# Fitting a helical minibinder to RADIALIS

A phenylalanine sat on a helix near the C-terminus of RADIALIS, a transcription factor from Antirrhinum majus, and side chains from both helices of a 66-residue minibinder gathered around its ring.

Target sequence: MASTRGSGRPWSAKENKAFERALAVYDKDTPDRWANVARAVEGRTPEEVKKHYEILVEDIKYIESGKVPFPNYRTTGGNMKTDEKRFRNLKIR

Starting binder: SLQALREAAAELRDIMGSLERQMRDARRAEREGKVSHMRAQAFLRGKERLHAEVFDAYMEVLRMMQ

In silico complex, binder last:
Amino acid sequence: MASTRGSGRPWSAKENKAFERALAVYDKDTPDRWANVARAVEGRTPEEVKKHYEILVEDIKYIESGKVPFPNYRTTGGNMKTDEKRFRNLKIR
Amino acid sequence: SLQALREAAAELRDIMGSLERQMRDARRAEREGKVSHMRAQAFLRGKERLHAEVFDAYMEVLRMMQ
């Protein structure tokens, strides 16, 4: 479930499911994109869904970087060496 | 030295094993509904990229040992 960001109400699991499904259908950056996504998520405005998308994109970038253990993507609590650091520290040149 | 190459190969194998375990766990978590599809796929893409780099290095070490 996405965490609360900005000034809005938290997004429920049902809302997030509808949002992600709508993104798969409305996958082009057309003028109507956020209106269509908002319609699918019932009870959210185009502005709210666009902001939620921007947060999701940042989450996706962070997760894809591979710097955190699954499933906690946004914690700062990891002091342990990651697989990437292990690999980069090997001398195979 | 051959011993240094053996040690590097062992470490690379261990890293690949760790990545493979994490990828399996992410797929299971997605199937069980504990993580959304989009987030699970982002995690897998990141781990698959690193795994490919580690695998390439592992194969190079094996070539150097021959």

That residue was the target's F87. Elsewhere, the target offered a loop bearing F70 and a hydrophobic patch of L23, L56, I60 and I63, bordered by acidic E20, D59 and E64. All structures and binding effects described here came from computation, not from experiment. Each variant carried mutations in the binder and was compared with its parent, the best design up to that point.

## Helix 2 and the acidic border

The first variant combined M to Y at position 38 with G to N at position 46, and was expected to reduce affinity. The parent's M38 had rested against target E20, L23 and L56, while G46 only grazed target E64. The variant could not be placed reliably, so its contacts offered no explanation.

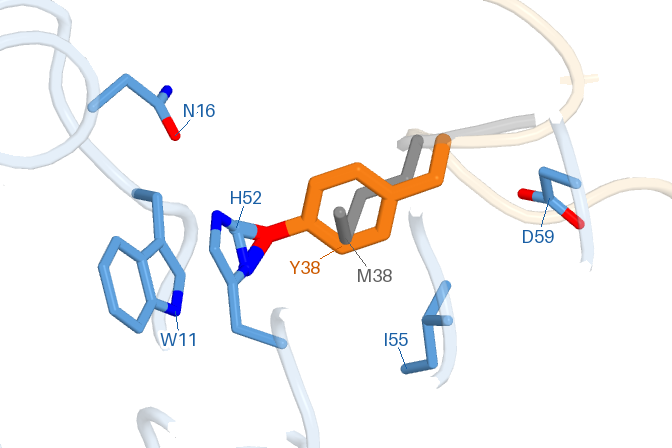
M to Y at position 38, with the parent overlaid on the new pose, the old side chain in gray, the new in orange, and target W11, N16, H52, I55 and D59 in blue. Dashes in these pictures mark polar contacts in a single prediction; the text follows the consensus of the predictions, so the two can differ.

Predicted affinity also fell with S to H at position 36, K to N at position 47 and R to H at position 49. The binder's S36 and K47 had scarcely reached the target, but R49 had formed a salt bridge with target E64. Histidine is shorter and mostly neutral, so it may have given up that pairing, though no dependable pose emerged.

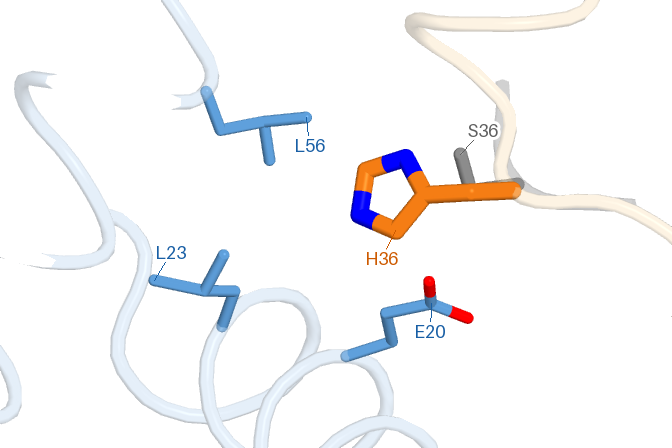
S to H at position 36, with the parent overlaid on the new pose, beside target E20, L23 and L56.

Together, H to F at position 37 and L to F at position 50 were expected to enhance affinity slightly. Where H37 had brushed target E20, F37 made a backbone hydrogen bond to it. F50 kept the leucine's contacts with target D83 and E84 and also reached F87. Packing between the rings may have helped offset a lost salt bridge from binder E53 to target R88, but neither mutation was tested alone. This variant became the parent.

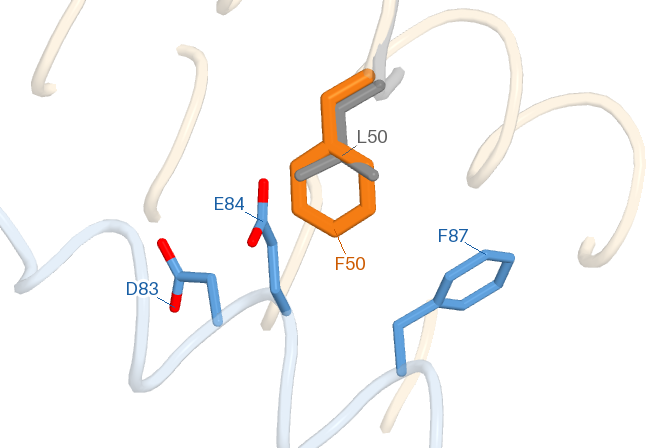
L to F at position 50, with target D83, E84 and F87.

## Helix 1 and the connecting loop

A large drop in affinity was predicted for I to M at position 15, R to E at position 21, Q to Y at position 22 and A to S at position 42. In the parent, I15 lay against target R86 and F87, Q22 hydrogen-bonded to target D83, and A42 nestled against target I60, I63 and E64. R21 had no steady partner. With several contact sites altered and the new pose uncertain, no single cause stood out.

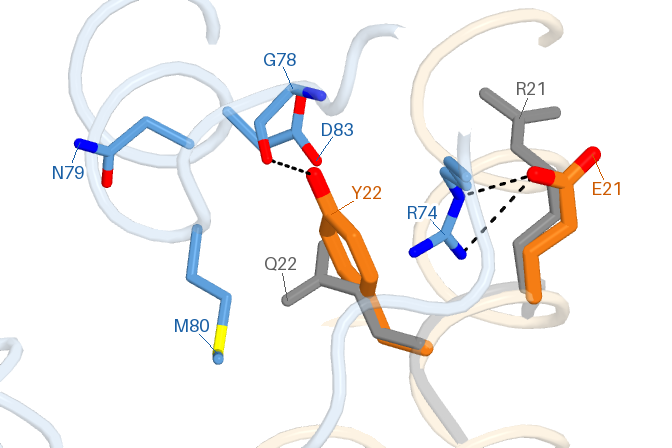
Q to Y at position 22 and R to E at position 21, with the parent overlaid on the new pose, near target R74, G78, N79, M80 and D83.

Changing S to K at position 36 and V to Q at position 61 was likewise expected to reduce affinity sharply. The binder's S36 had hydrogen-bonded to target E20, whereas V61 had no consistent contact in this parent. Lysine might seem a natural partner for glutamate, but its length may not suit a site fitted by serine. Without a reliable pose, that remained a guess.

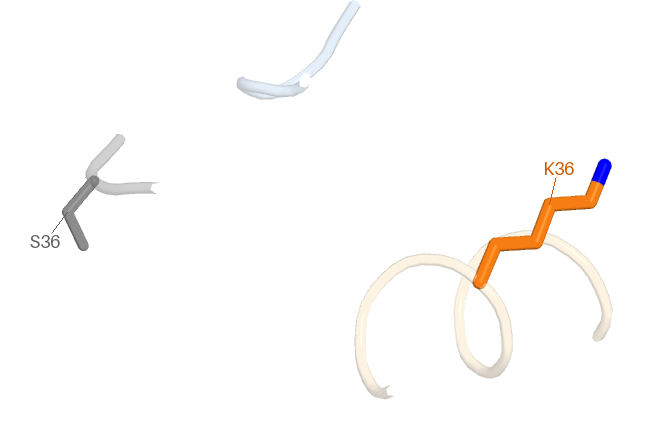
S to K at position 36, with the parent overlaid on the new pose.

## The hydrophobic patch and the target's loop

A variant with A to V at position 26, M to Y at position 38 and K to L at position 47 was expected to leave affinity about unchanged. V26 reached target F70, Y38 covered target E20, L23 and L56 as methionine had, and L47 kept the contact with target M80. Backbone hydrogen bonds from binder positions 37 and 38 to target E20 disappeared, perhaps cancelling the gains. Tyrosine could evidently be accommodated here, but the parent was retained.

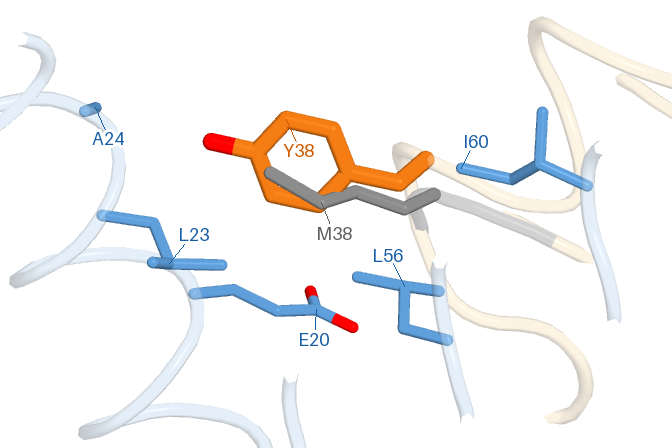
M to Y at position 38, with target E20, L23, A24, L56 and I60.

Affinity was expected to decline with K to Q at position 34, M to R at position 38 and R to V at position 39. The parent's K34 had no regular contact, but R39 lay along target L56 and I63 and formed a salt bridge with D59. Valine cannot supply that charge, and R38 put a charge where methionine had met target leucines. Either could have hurt, although the variant's placement was unresolved.

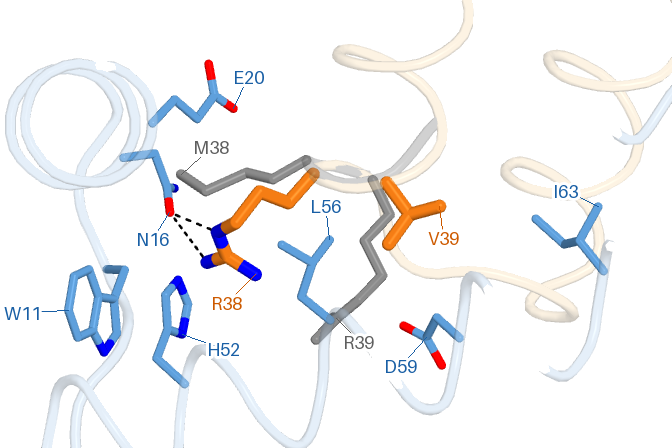
R to V at position 39 and M to R at position 38, with the parent overlaid on the new pose, near target E20, L56, D59 and I63.

Little change in predicted affinity followed D to Y at position 14, E to D at position 32, V to Y at position 35 and F to K at position 50. Y14 traded a salt bridge with target R86 for packing, and D32 gained a hydrogen bond to target Y73. Y35 kept target F70 while exchanging Y73 for P71. K50 retained only target F87, plausibly through its hydrocarbon stem. The trades appeared to balance, and none was carried forward.

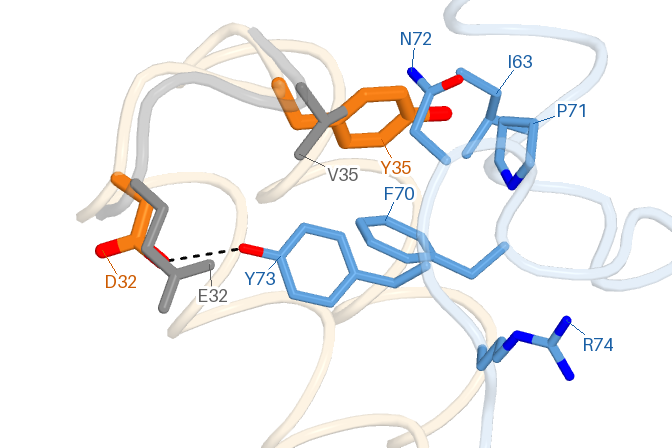
V to Y at position 35 and E to D at position 32, with target F70, P71, N72 and Y73.

The combination of Q to H at position 22, V to L at position 35, R to I at position 39 and M to L at position 64 was expected to reduce affinity greatly. The parent's V35 had touched target F70 and Y73, and M64 had no stable contact. No trustworthy pose was found. Losing Q22's hydrogen bond to target D83 or R39's salt bridge to target D59 would, however, fit the earlier declines involving those positions.

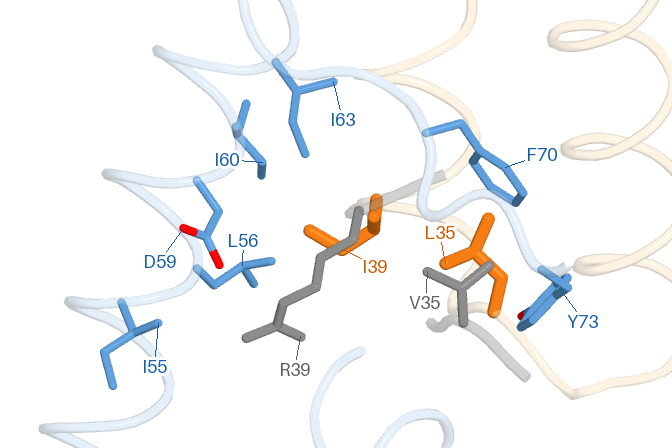
R to I at position 39 and V to L at position 35, with target L56, D59, I63, F70 and Y73.

## The rim along helix 1

A slight gain in affinity was predicted for A to P at position 4, L to Y at position 5 and D to E at position 25. Neither position 4 nor position 5 engaged the target steadily before or after, and E25 lost the aspartate's hydrogen bond to target T76. The contacts did not explain the gain. All three mutations passed into the new parent.

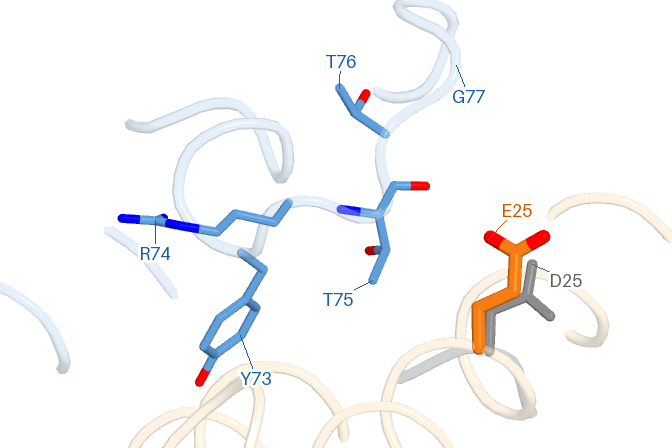
D to E at position 25, with target Y73, R74, T75, T76 and G77.

## The packing face of helix 2

Pairing A to V at position 26 with M to L at position 38 was expected to reduce affinity. V26 added target P71 to the existing F70 contact. L38 held on to target E20 and L56 but no longer reached L23, and binder A42 lost target I63. The shorter, branched leucine may have filled this patch less well.

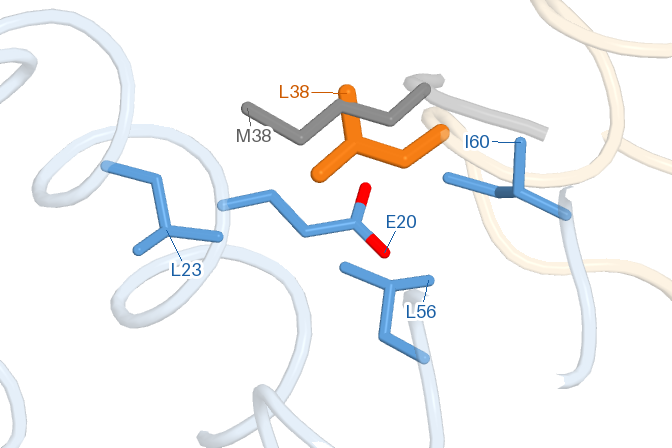
M to L at position 38, with target E20, L23, L56 and I60.

The next variant joined E to T at position 11 and A to K at position 57 to the same A to V at position 26 and M to L at position 38, and was again expected to reduce affinity. T11 kept target L90 but forfeited the salt bridge to R86, while K57 reached target L90 as well as F87. V26 stayed on target F70, and L38 still missed target L23. The added packing apparently did not compensate.

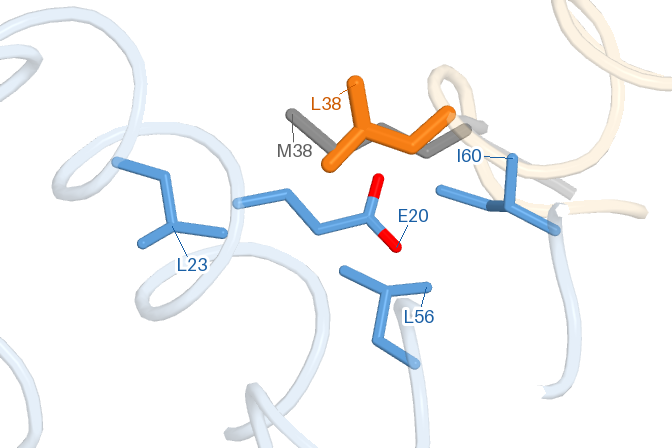
M to L at position 38, beside target E20, L23, L56 and I60.

With G to V at position 46 and K to L at position 47, the pair of A to V at position 26 and M to L at position 38 was expected to enhance affinity. Glycine had hardly met target E64, whereas V46 settled against target I63, E64 and M80. L47 firmed up a glancing contact with target M80, which binder F50 and Q22 now also engaged. V26 remained on target F70, and L38 again lacked target L23.

Since the mutations at 26 and 38 alone had lowered predicted affinity in the same parent, the difference lay with 46 and 47 together, probably through hydrophobic packing around target M80. Their separate shares were not isolated. All four mutations were carried forward.

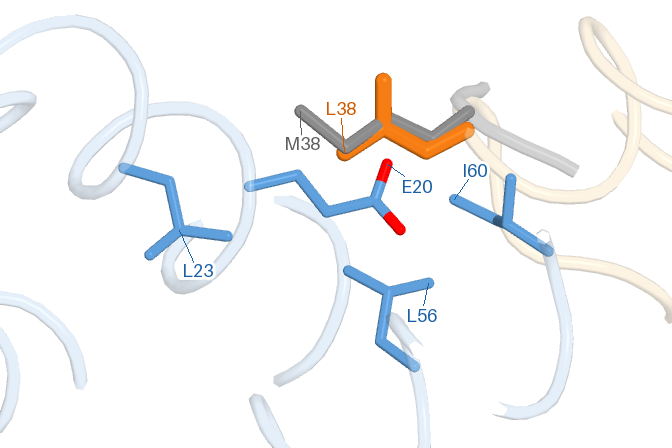
M to L at position 38, shown with target E20, L23, L56 and I60.

## Around the target's F87

Reverting F to H at position 37 and F to L at position 50 was expected to have little effect on affinity. H37 lost the backbone hydrogen bond to target E20. L50 kept target M80 and E84 but let go of D83 and F87, while binder L19 picked up target M80. The two rings thus seemed dispensable in this setting, though the parent that carried them was kept.

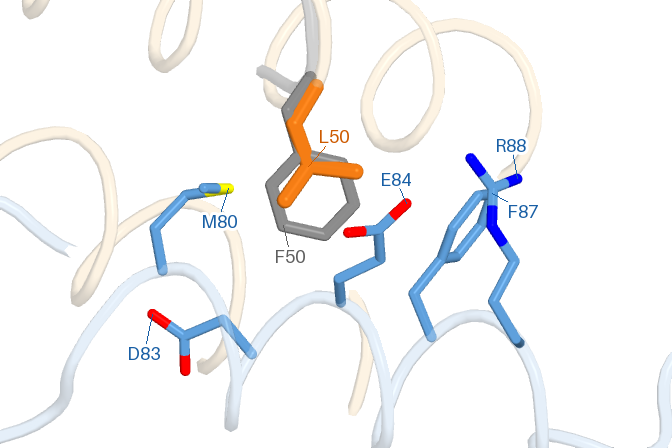
F to L at position 50, with target M80, D83, E84, F87 and R88.

Mutating E to H at position 25, V to M at position 35 and V to Y at position 54 was expected to reduce affinity substantially. H25 and M35 lost the parent's packing against target R74 and F70, respectively. Y54 still touched target F87 and hydrogen-bonded to the backbone of target D83 and E84, but the binder shifted. Its I15 left target F87, and its S18 and L19 left target D83. Tyrosine may have been too bulky for the valine's space, although the other mutations could have contributed.

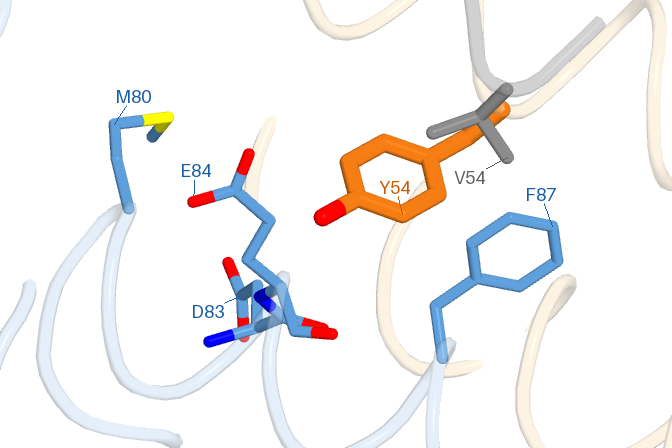
V to Y at position 54, with target M80, D83, E84 and F87.

## The whole interface

The best design was the variant that introduced V26, L38, V46 and L47, having inherited P4, Y5, E25, F37 and F50. It was expected to have far higher affinity than the starting binder, and its interface was predicted with moderate confidence.

Final binder: SLQPYREAAAELRDIMGSLERQMREVRRAEREGKVSFLRAQAFLRVLERFHAEVFDAYMEVLRMMQ

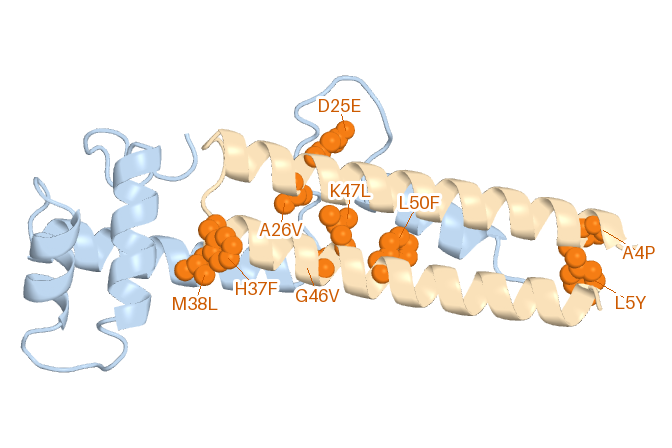
The final complex, with the target in pale blue, the binder in pale orange and side chains that differ from the start as orange spheres.

The predictions favored a hydrophobic binder face edged with polar partners. The clearest gain came with valine at 46 and leucine at 47, against target I63 and M80. Binder L12, I15 and a compact V54 surrounded target F87, a small A42 met target I60 and I63, and nonpolar V26, V35 and F43 covered target F70. Positions 37 and 50 accepted alternatives, while the fate of hydrophobic replacements at 38 depended on the accompanying mutations.

Around this face, the favored designs kept Q22 hydrogen-bonded to target D83, S36 beside target E20, a basic R39 for target D59 and an acidic E11 for target R86. Because mutations came in groups, the cautions are tentative: the predictions argued against replacing those polar partners, placing a charge at 38 or crowding target F87 with a large side chain at 54.